Biochemist: How does a small protein grip a surface that is largely nonpolar but has acidic side chains along one edge? That is the problem posed by this site on the ribosomal processing cysteine protease Prp from Eubacteriales.

The target sequence is: MIKINIGKDSAGTIRTFVVKGHAGFAEEGSDIVCSAISAIAYTAVGAIEELIGLKGFFKQKNGFMSCKLDMELSPEKRHDANVIMATAEIGFKQIEFAYPDYVKVLDEEV

The starting 70-residue minibinder is: SNFPKAVEIIHYLLKAFADKRGSADAKDQAYKIFDKYPPSKIKTPKDFLEFLASIYKAFVKNGLFKKFSS

Predicted complex (target, then binder):
Amino acid sequence: MIKINIGKDSAGTIRTFVVKGHAGFAEEGSDIVCSAISAIAYTAVGAIEELIGLKGFFKQKNGFMSCKLDMELSPEKRHDANVIMATAEIGFKQIEFAYPDYVKVLDEEV
Amino acid sequence: SNFPKAVEIIHYLLKAFADKRGSADAKDQAYKIFDKYPPSKIKTPKDFLEFLASIYKAFVKNGLFKKFSS
């Protein structure tokens, strides 16, 4: 199972997502559910890098991705980051809805 | 309820990413996938997964993404 932890502050702003594990839908390296979740996560990271100009917020290793936007941002940049993060959350939840045995999206307060 | 909008945004961002960071070969492979899966053909989460898995594999092969798991 892939677990996706979405960290939200008290205002509901998404500040983090952490993706851990393996879906177990198919063989590792060929798992299309893992591939889909990874593509959504990398899209969000790429958009934050290119459209907001941030670096150093993303960490990755085998079966693990962490996007953390804990730094201070201008209100405009925080808003734009939240639009990107909310888009990723929608994508993650759609895959969870279709593949509930393989993906779990969890909300956390940060 | 916001699924069609999220599909359009993600599809657009993936295309922009290929245009900005892709080699000519990477863009050629990616455009074949974008042509096969225009936003108008991505109606269900299954369609979305097929599109995402296809673009992920092309982007990993071309060094635009790193492998999530080996």

Structural biologist: The binder lays its first and third helices against the target's helices, while its tail reaches toward the strands. Every structure and binding effect here is a prediction, with no measurement behind it.

Biochemist: Does Phe65→Val + Ser69→His in the binder do anything to binding at all?

Structural biologist: Yes, it is predicted to weaken it greatly. In the parent sequence, Phe65 rests on the target's Ala39 and Tyr42, while Ser69 only grazes His22, Gly29, Asn62 and Gly63. The new design has no reliable placement. Valine may be too short or histidine too bulky, but the pair doesn't separate them.

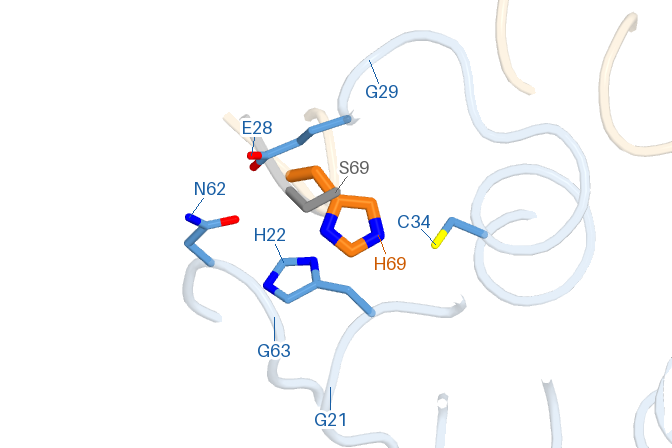
Ser69→His near the target's His22, Gly29, Asn62 and Gly63, with the old side chain gray, the new one orange and target residues blue. The close-ups each come from a single predicted structure, whose polar contacts are dashed; only those that persist from model to model count as bonds in the text.

Biochemist: Would Leu49→Phe be worth keeping for binding purposes?

Structural biologist: No, predicted binding declines. The ring in the third helix touches the same target residues as leucine: Ile32, Val33, Ala36, Ile95 and Tyr99. However, the binder's Ala53 loses its contact with Ile32, so the extra bulk may prop the helix away.

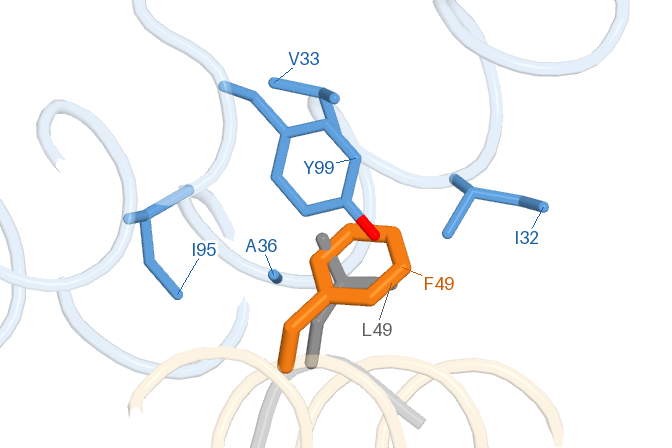
Leu49→Phe among the target's Ile32, Val33, Ala36, Ile95 and Tyr99.

Biochemist: How does Pro45→Leu alter the way the binder recognises the target?

Structural biologist: Modelled recognition worsens. Pro45, also in the third helix, touches the target's Ala98. Leucine keeps that contact and adds Gln94, but the binder's Leu49 comes away from Val33 and Ala36. The longer side chain seems to gain locally at the expense of packing one turn along.

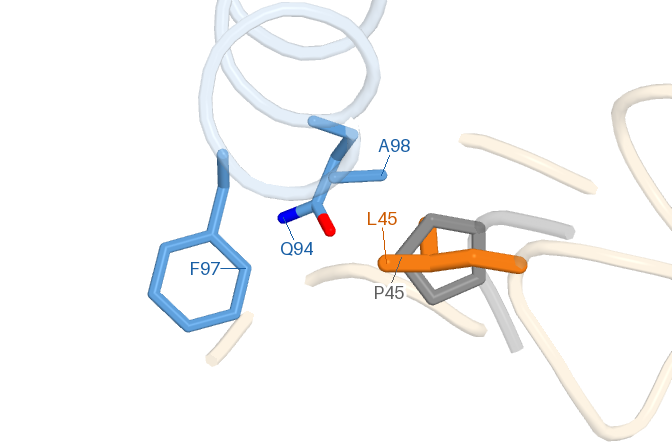
Pro45→Leu beside the target's Gln94, Phe97 and Ala98.

Biochemist: Gain, loss or no change from Leu49→Tyr?

Structural biologist: A predicted loss. Tyrosine forms a hydrogen bond to the target's Tyr99 and still meets Ile32, but gives up leucine's contacts with Val33, Ala36 and Ile95. Both aromatic replacements fare worse, which suggests that a ring is too large here, even with a hydrogen bond.

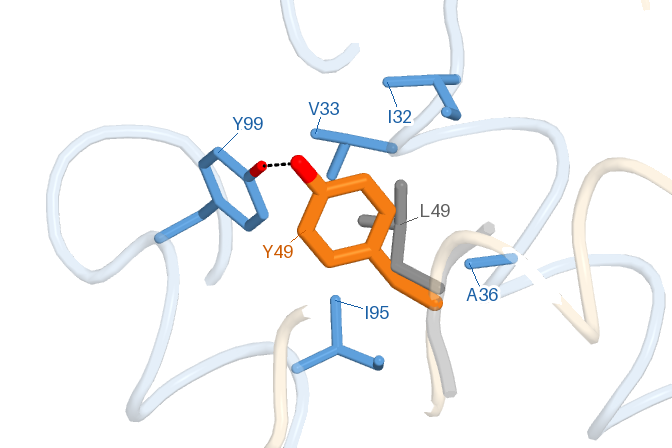
Leu49→Tyr with the target's Ile32, Val33, Ala36, Ile95 and Tyr99.

Biochemist: Hypothetically, would Lys20→Glu make this binder worse or better at binding?

Structural biologist: Far worse, by prediction. Lys20, in the first helix, lies against the target's Glu50 and forms a salt bridge with it. With glutamate, no convincing complex emerges. The likely cause is that an attraction becomes a repulsion between two carboxylates.

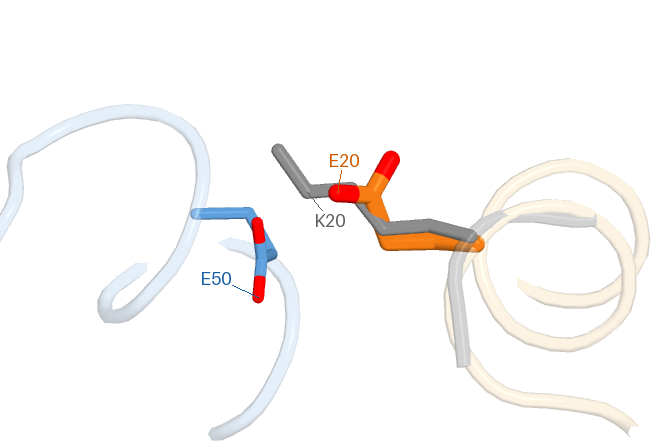
Lys20→Glu next to the target's Glu50.

Biochemist: Will Phe3→Tyr + Leu14→Glu let the binder engage the target more strongly?

Structural biologist: No, it is expected to engage much less strongly. In the parent's first helix, Phe3 leans on the target's Gln94 and Leu14 on Thr43. The new design's position is uncertain. Partly burying a charge at 14 could be costly, though the added hydroxyl at 3 may also contribute.

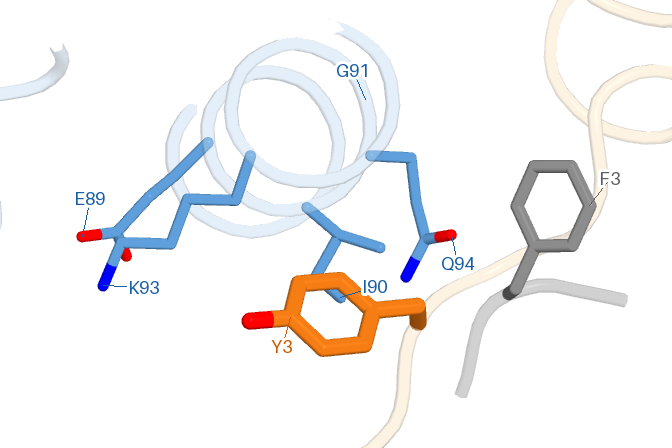
Phe3→Tyr, laid onto the parent's pose, near the target's Ile90, Lys93 and Gln94.

Biochemist: Does Leu52→Ile have any effect on binding?

Structural biologist: Yes, it sharply weakens predicted binding. Leu52 reaches from the third helix to the target's Ala36, Ala39 and Ile40, whereas the isoleucine design finds no dependable fit. The two residues are equal in size and similarly hydrophobic, so shape probably matters: isoleucine branches closer to the backbone and suits a helix less well.

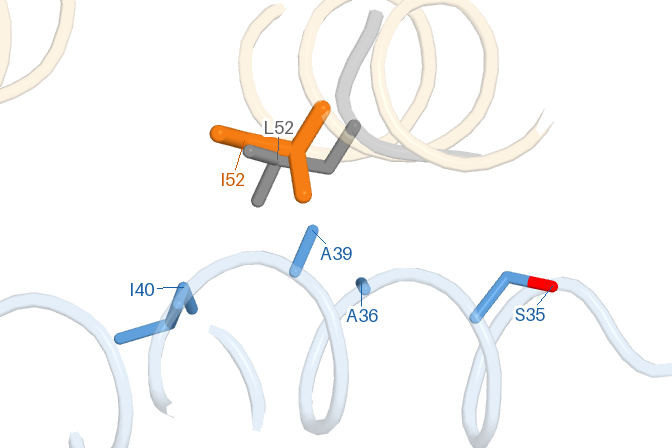
Leu52→Ile facing the target's Ala36, Ala39 and Ile40.

Biochemist: If Ala6→Gly + Lys67→Asn were adopted, would it be worth keeping?

Structural biologist: No, computed binding falls steeply. Ala6 in the first helix sits against the target's Ile90, while Lys67 in the tail just brushes Tyr42. After the change, the binder cannot be placed with confidence. Glycine removes a contacting methyl group and may loosen the helix, but its share of the loss is unresolved.

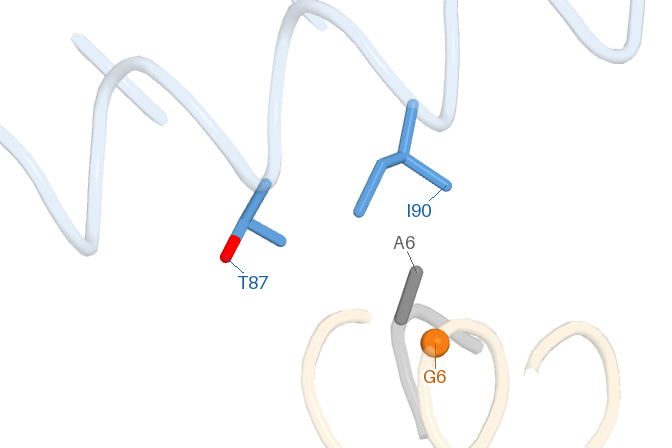
Ala6→Gly beside the target's Thr87 and Ile90.

Biochemist: What does Phe65→Ile do to recognition?

Structural biologist: Predicted recognition becomes much worse. The parent's ring covers the target's Ala39 and Tyr42, and with isoleucine there is no trustworthy complex. This mutation stands alone, so being hydrophobic is apparently not enough. A broad, flat ring may be needed, which would also fit the earlier design containing valine.

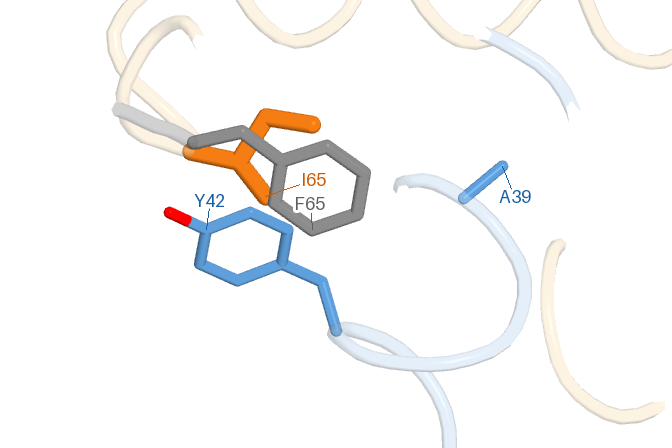
Phe65→Ile against the target's Ala39 and Tyr42.

Biochemist: Is Leu49→Arg + Tyr56→Phe a gain, a loss or no change?

Structural biologist: A large predicted loss. The parent's Leu49 occupies the nonpolar patch around the target's Ile32 and Ile95, and Tyr56 lies along Ser35, Ser38 and Tyr42. The binding arrangement now becomes unclear. Arginine brings bulk and charge to that patch, while phenylalanine removes a hydroxyl from beside the serines; either could hurt.

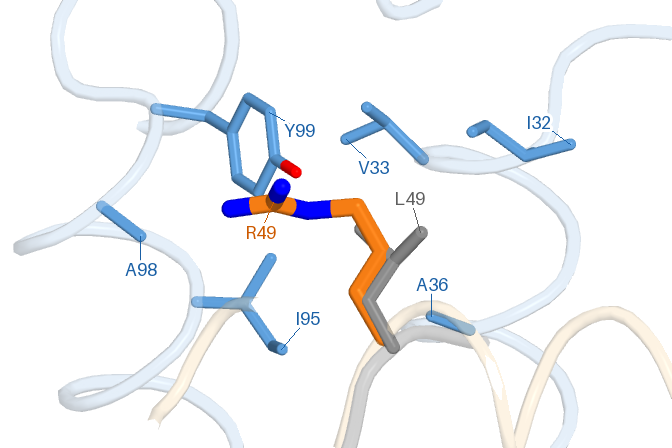
Leu49→Arg, laid onto the parent's pose, among the target's Ile32, Val33, Ala36, Ile95 and Tyr99.

Biochemist: Would Phe48→Asp + Leu52→Ile make the binder worse or better?

Structural biologist: Much worse, according to the prediction, which offers no settled pose. In the parent's third helix, Phe48 skims the target's Ile40, Gly91 and Ile95, and Leu52 meets Ala36, Ala39 and Ile40. Aspartate looks ill suited to such nonpolar neighbours, but Leu52→Ile already causes a large predicted loss alone, so this says little about position 48.

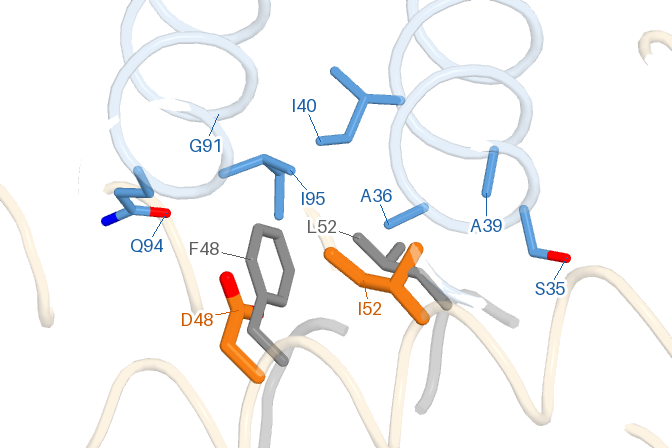
Phe48→Asp + Leu52→Ile near the target's Ala36, Ala39, Ile40, Gly91 and Ile95.

Biochemist: Will the binder engage more strongly with Arg21→Met + Leu52→Trp?

Structural biologist: No, modelled engagement is far weaker, with no clear way of docking. The parent's Arg21, in the first helix, forms salt bridges with the target's Glu49 and Glu50, which methionine cannot do. Tryptophan may also overfill Leu52's space against Ala36, Ala39 and Ile40. The two effects can't be told apart.

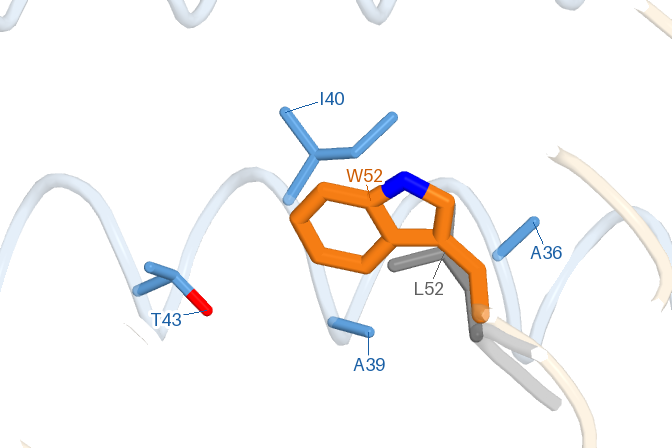
Leu52→Trp facing the target's Ala36, Ala39, Ile40 and Thr43.

Biochemist: Does Arg21→Gln do anything to binding?

Structural biologist: Yes, predicted binding weakens drastically, and the complex is poorly defined. Glutamine can donate hydrogen bonds, but it is shorter and lacks the charge that pairs arginine with the target's Glu49 and Glu50. Both neutral replacements appear in much poorer designs, and this one acts alone, pointing to a need for positive charge.

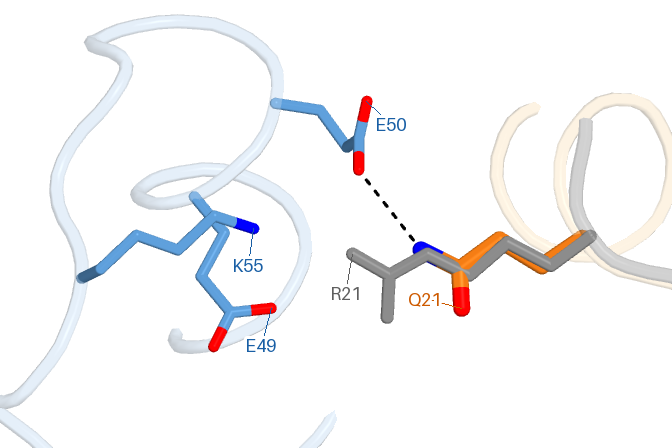
Arg21→Gln near the target's Glu49, Glu50 and Lys55.

Biochemist: Would Ile10→His + Tyr56→Thr be worth adopting?

Structural biologist: No, expected binding drops a long way. The parent's Ile10 presses on the target's Thr87 from the first helix, and Tyr56 spans Ser35, Ser38 and Tyr42. No credible placement remains. Histidine makes one contact more polar and threonine shrinks the other, so both are plausible causes.

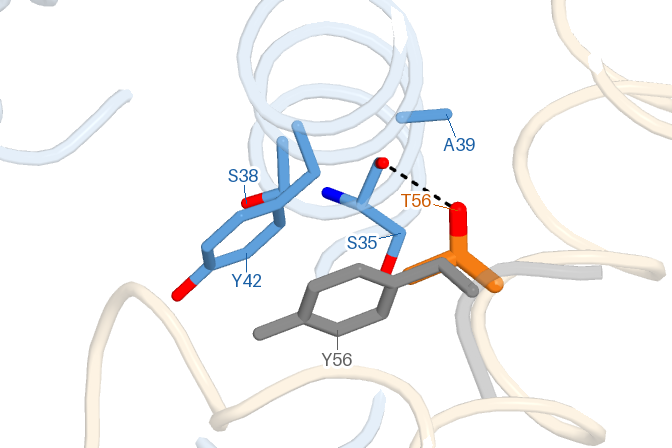
Tyr56→Thr beside the target's Ser35, Ser38, Ala39 and Tyr42.

Biochemist: How does Leu14→Val + Ala53→Glu alter recognition?

Structural biologist: Computed recognition worsens greatly. In the parent, Leu14 contacts the target's Thr43 and Ala53 contacts Ile32, but this design has no assured pose. Valine shortens the reach at 14, and glutamate puts a negative charge by a nonpolar side chain. Neither can be singled out.

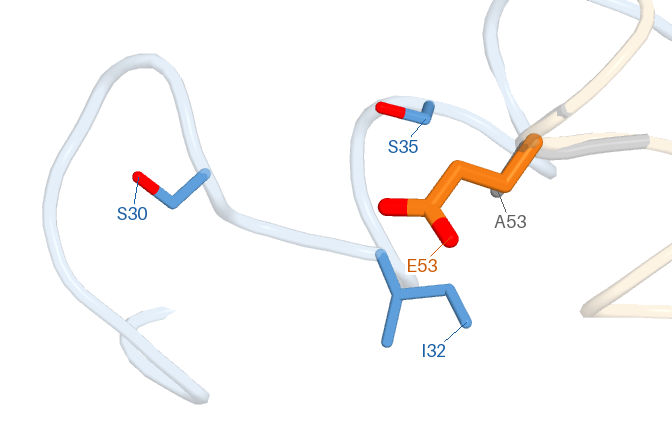
Ala53→Glu near the target's Ser30, Ile32 and Ser35.

Biochemist: Gain, loss or no change from Leu49→Ala?

Structural biologist: A large predicted gain, and this becomes the parent sequence. Alanine keeps the target's Ile32 and Tyr99 while giving up Val33, Ala36 and Ile95. Elsewhere, the binder's Pro45 picks up the target's Phe97, and the binder's Glu50 picks up Ile32. I infer that a small residue lets the third helix settle better, consistent with the poorer designs carrying phenylalanine, tyrosine or arginine here.

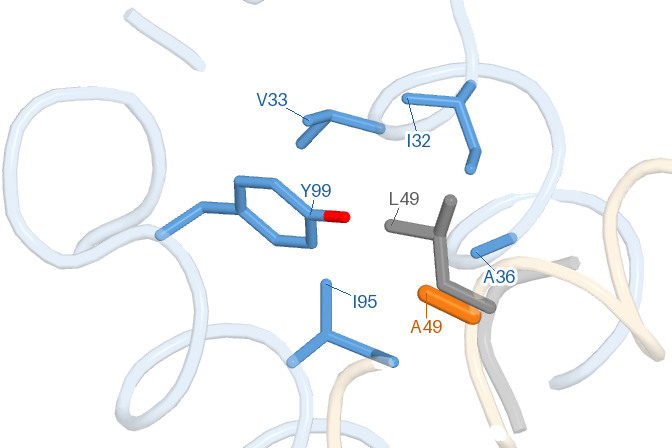
Leu49→Ala among the target's Ile32, Val33, Ala36, Ile95 and Tyr99.

Biochemist: On that parent, would Phe17→Leu + Ala53→Arg make binding worse or better?

Structural biologist: Better, by prediction, and both mutations join the parent sequence. Leu17 in the first helix touches the target's Gly46, as phenylalanine does. Arg53 retains alanine's contact with Ile32 and extends to Ser35, perhaps helped by its long stem and polar tip. The binder's Phe48 also now packs against Ile40, Gly91 and Ile95. The credit belongs to the pair, since neither appears alone.

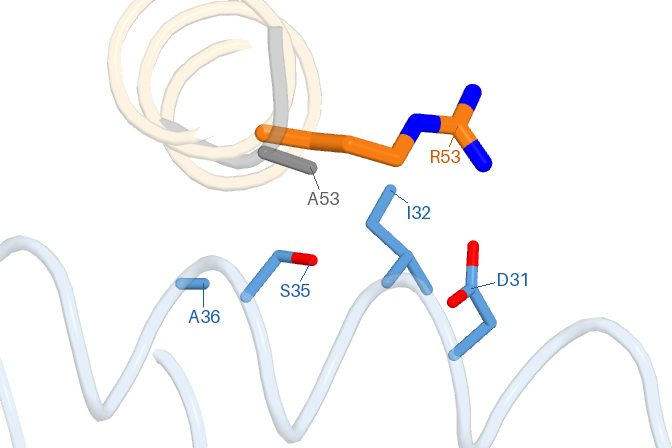
Ala53→Arg beside the target's Asp31, Ile32, Ser35 and Ala36.

Biochemist: Will Phe48→Leu let the binder engage the target more strongly?

Structural biologist: No, about as strongly in the prediction, so the parent keeps phenylalanine. Leucine holds on to the target's Ile95 but loses Ile40 and Gly91, and the binder's Phe68 loses Cys34. The contacts don't explain why this costs so little.

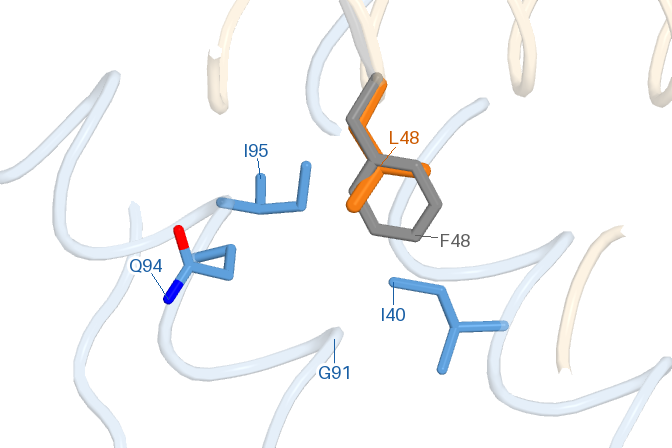
Phe48→Leu near the target's Ile40, Gly91, Gln94 and Ile95.

Biochemist: Which design comes out best overall?

Structural biologist: The one carrying Phe17→Leu + Leu49→Ala + Ala53→Arg. It is predicted to bind far better than the starting design, with a confidently modelled interface.

Its sequence is: SNFPKAVEIIHYLLKALADKRGSADAKDQAYKIFDKYPPSKIKTPKDFAEFLRSIYKAFVKNGLFKKFSS

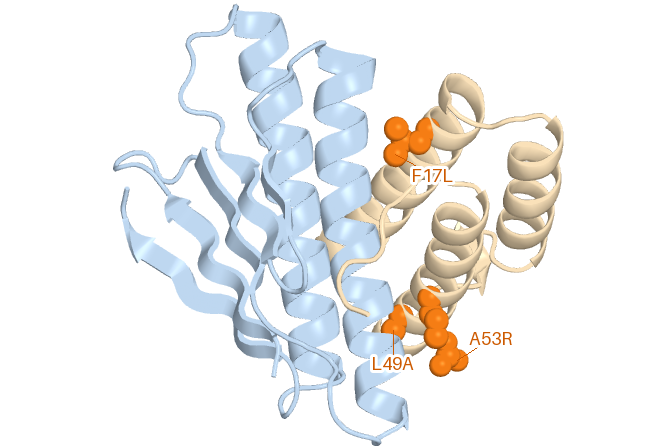
The whole final complex, with the target pale blue, the binder pale orange and the side chains that differ from the start as orange spheres.

Biochemist: So what does this target want from a binder?

Structural biologist: The predictions favor shape-matched nonpolar packing with positive charge at the acidic edge. In the binder's first helix, that means Arg21 paired with the target's Glu49 and Glu50, and Lys20 alongside Glu50, although its salt bridge is absent from the final model. The binder's Ala6, Ile10, Leu13 and Leu14 supply nonpolar contacts, but none is varied alone.

In the third helix, the predictions favor proline at 45, a small residue at 49 and leucine at 52, with phenylalanine or leucine at 48. Arg53 is favored together with the first helix's Leu17. Tyr56 lies by the target's serines, though its individual importance is unresolved. In the tail, they favor an aromatic ring at 65. The binder's Phe68, never varied, nestles by the target's Val19, Cys34 and Phe64 and forms a backbone hydrogen bond with Gly63.

They disfavor negative charge at binder position 20, a neutral residue at 21, leucine at 45, bulk at 49, and isoleucine at 52 or 65.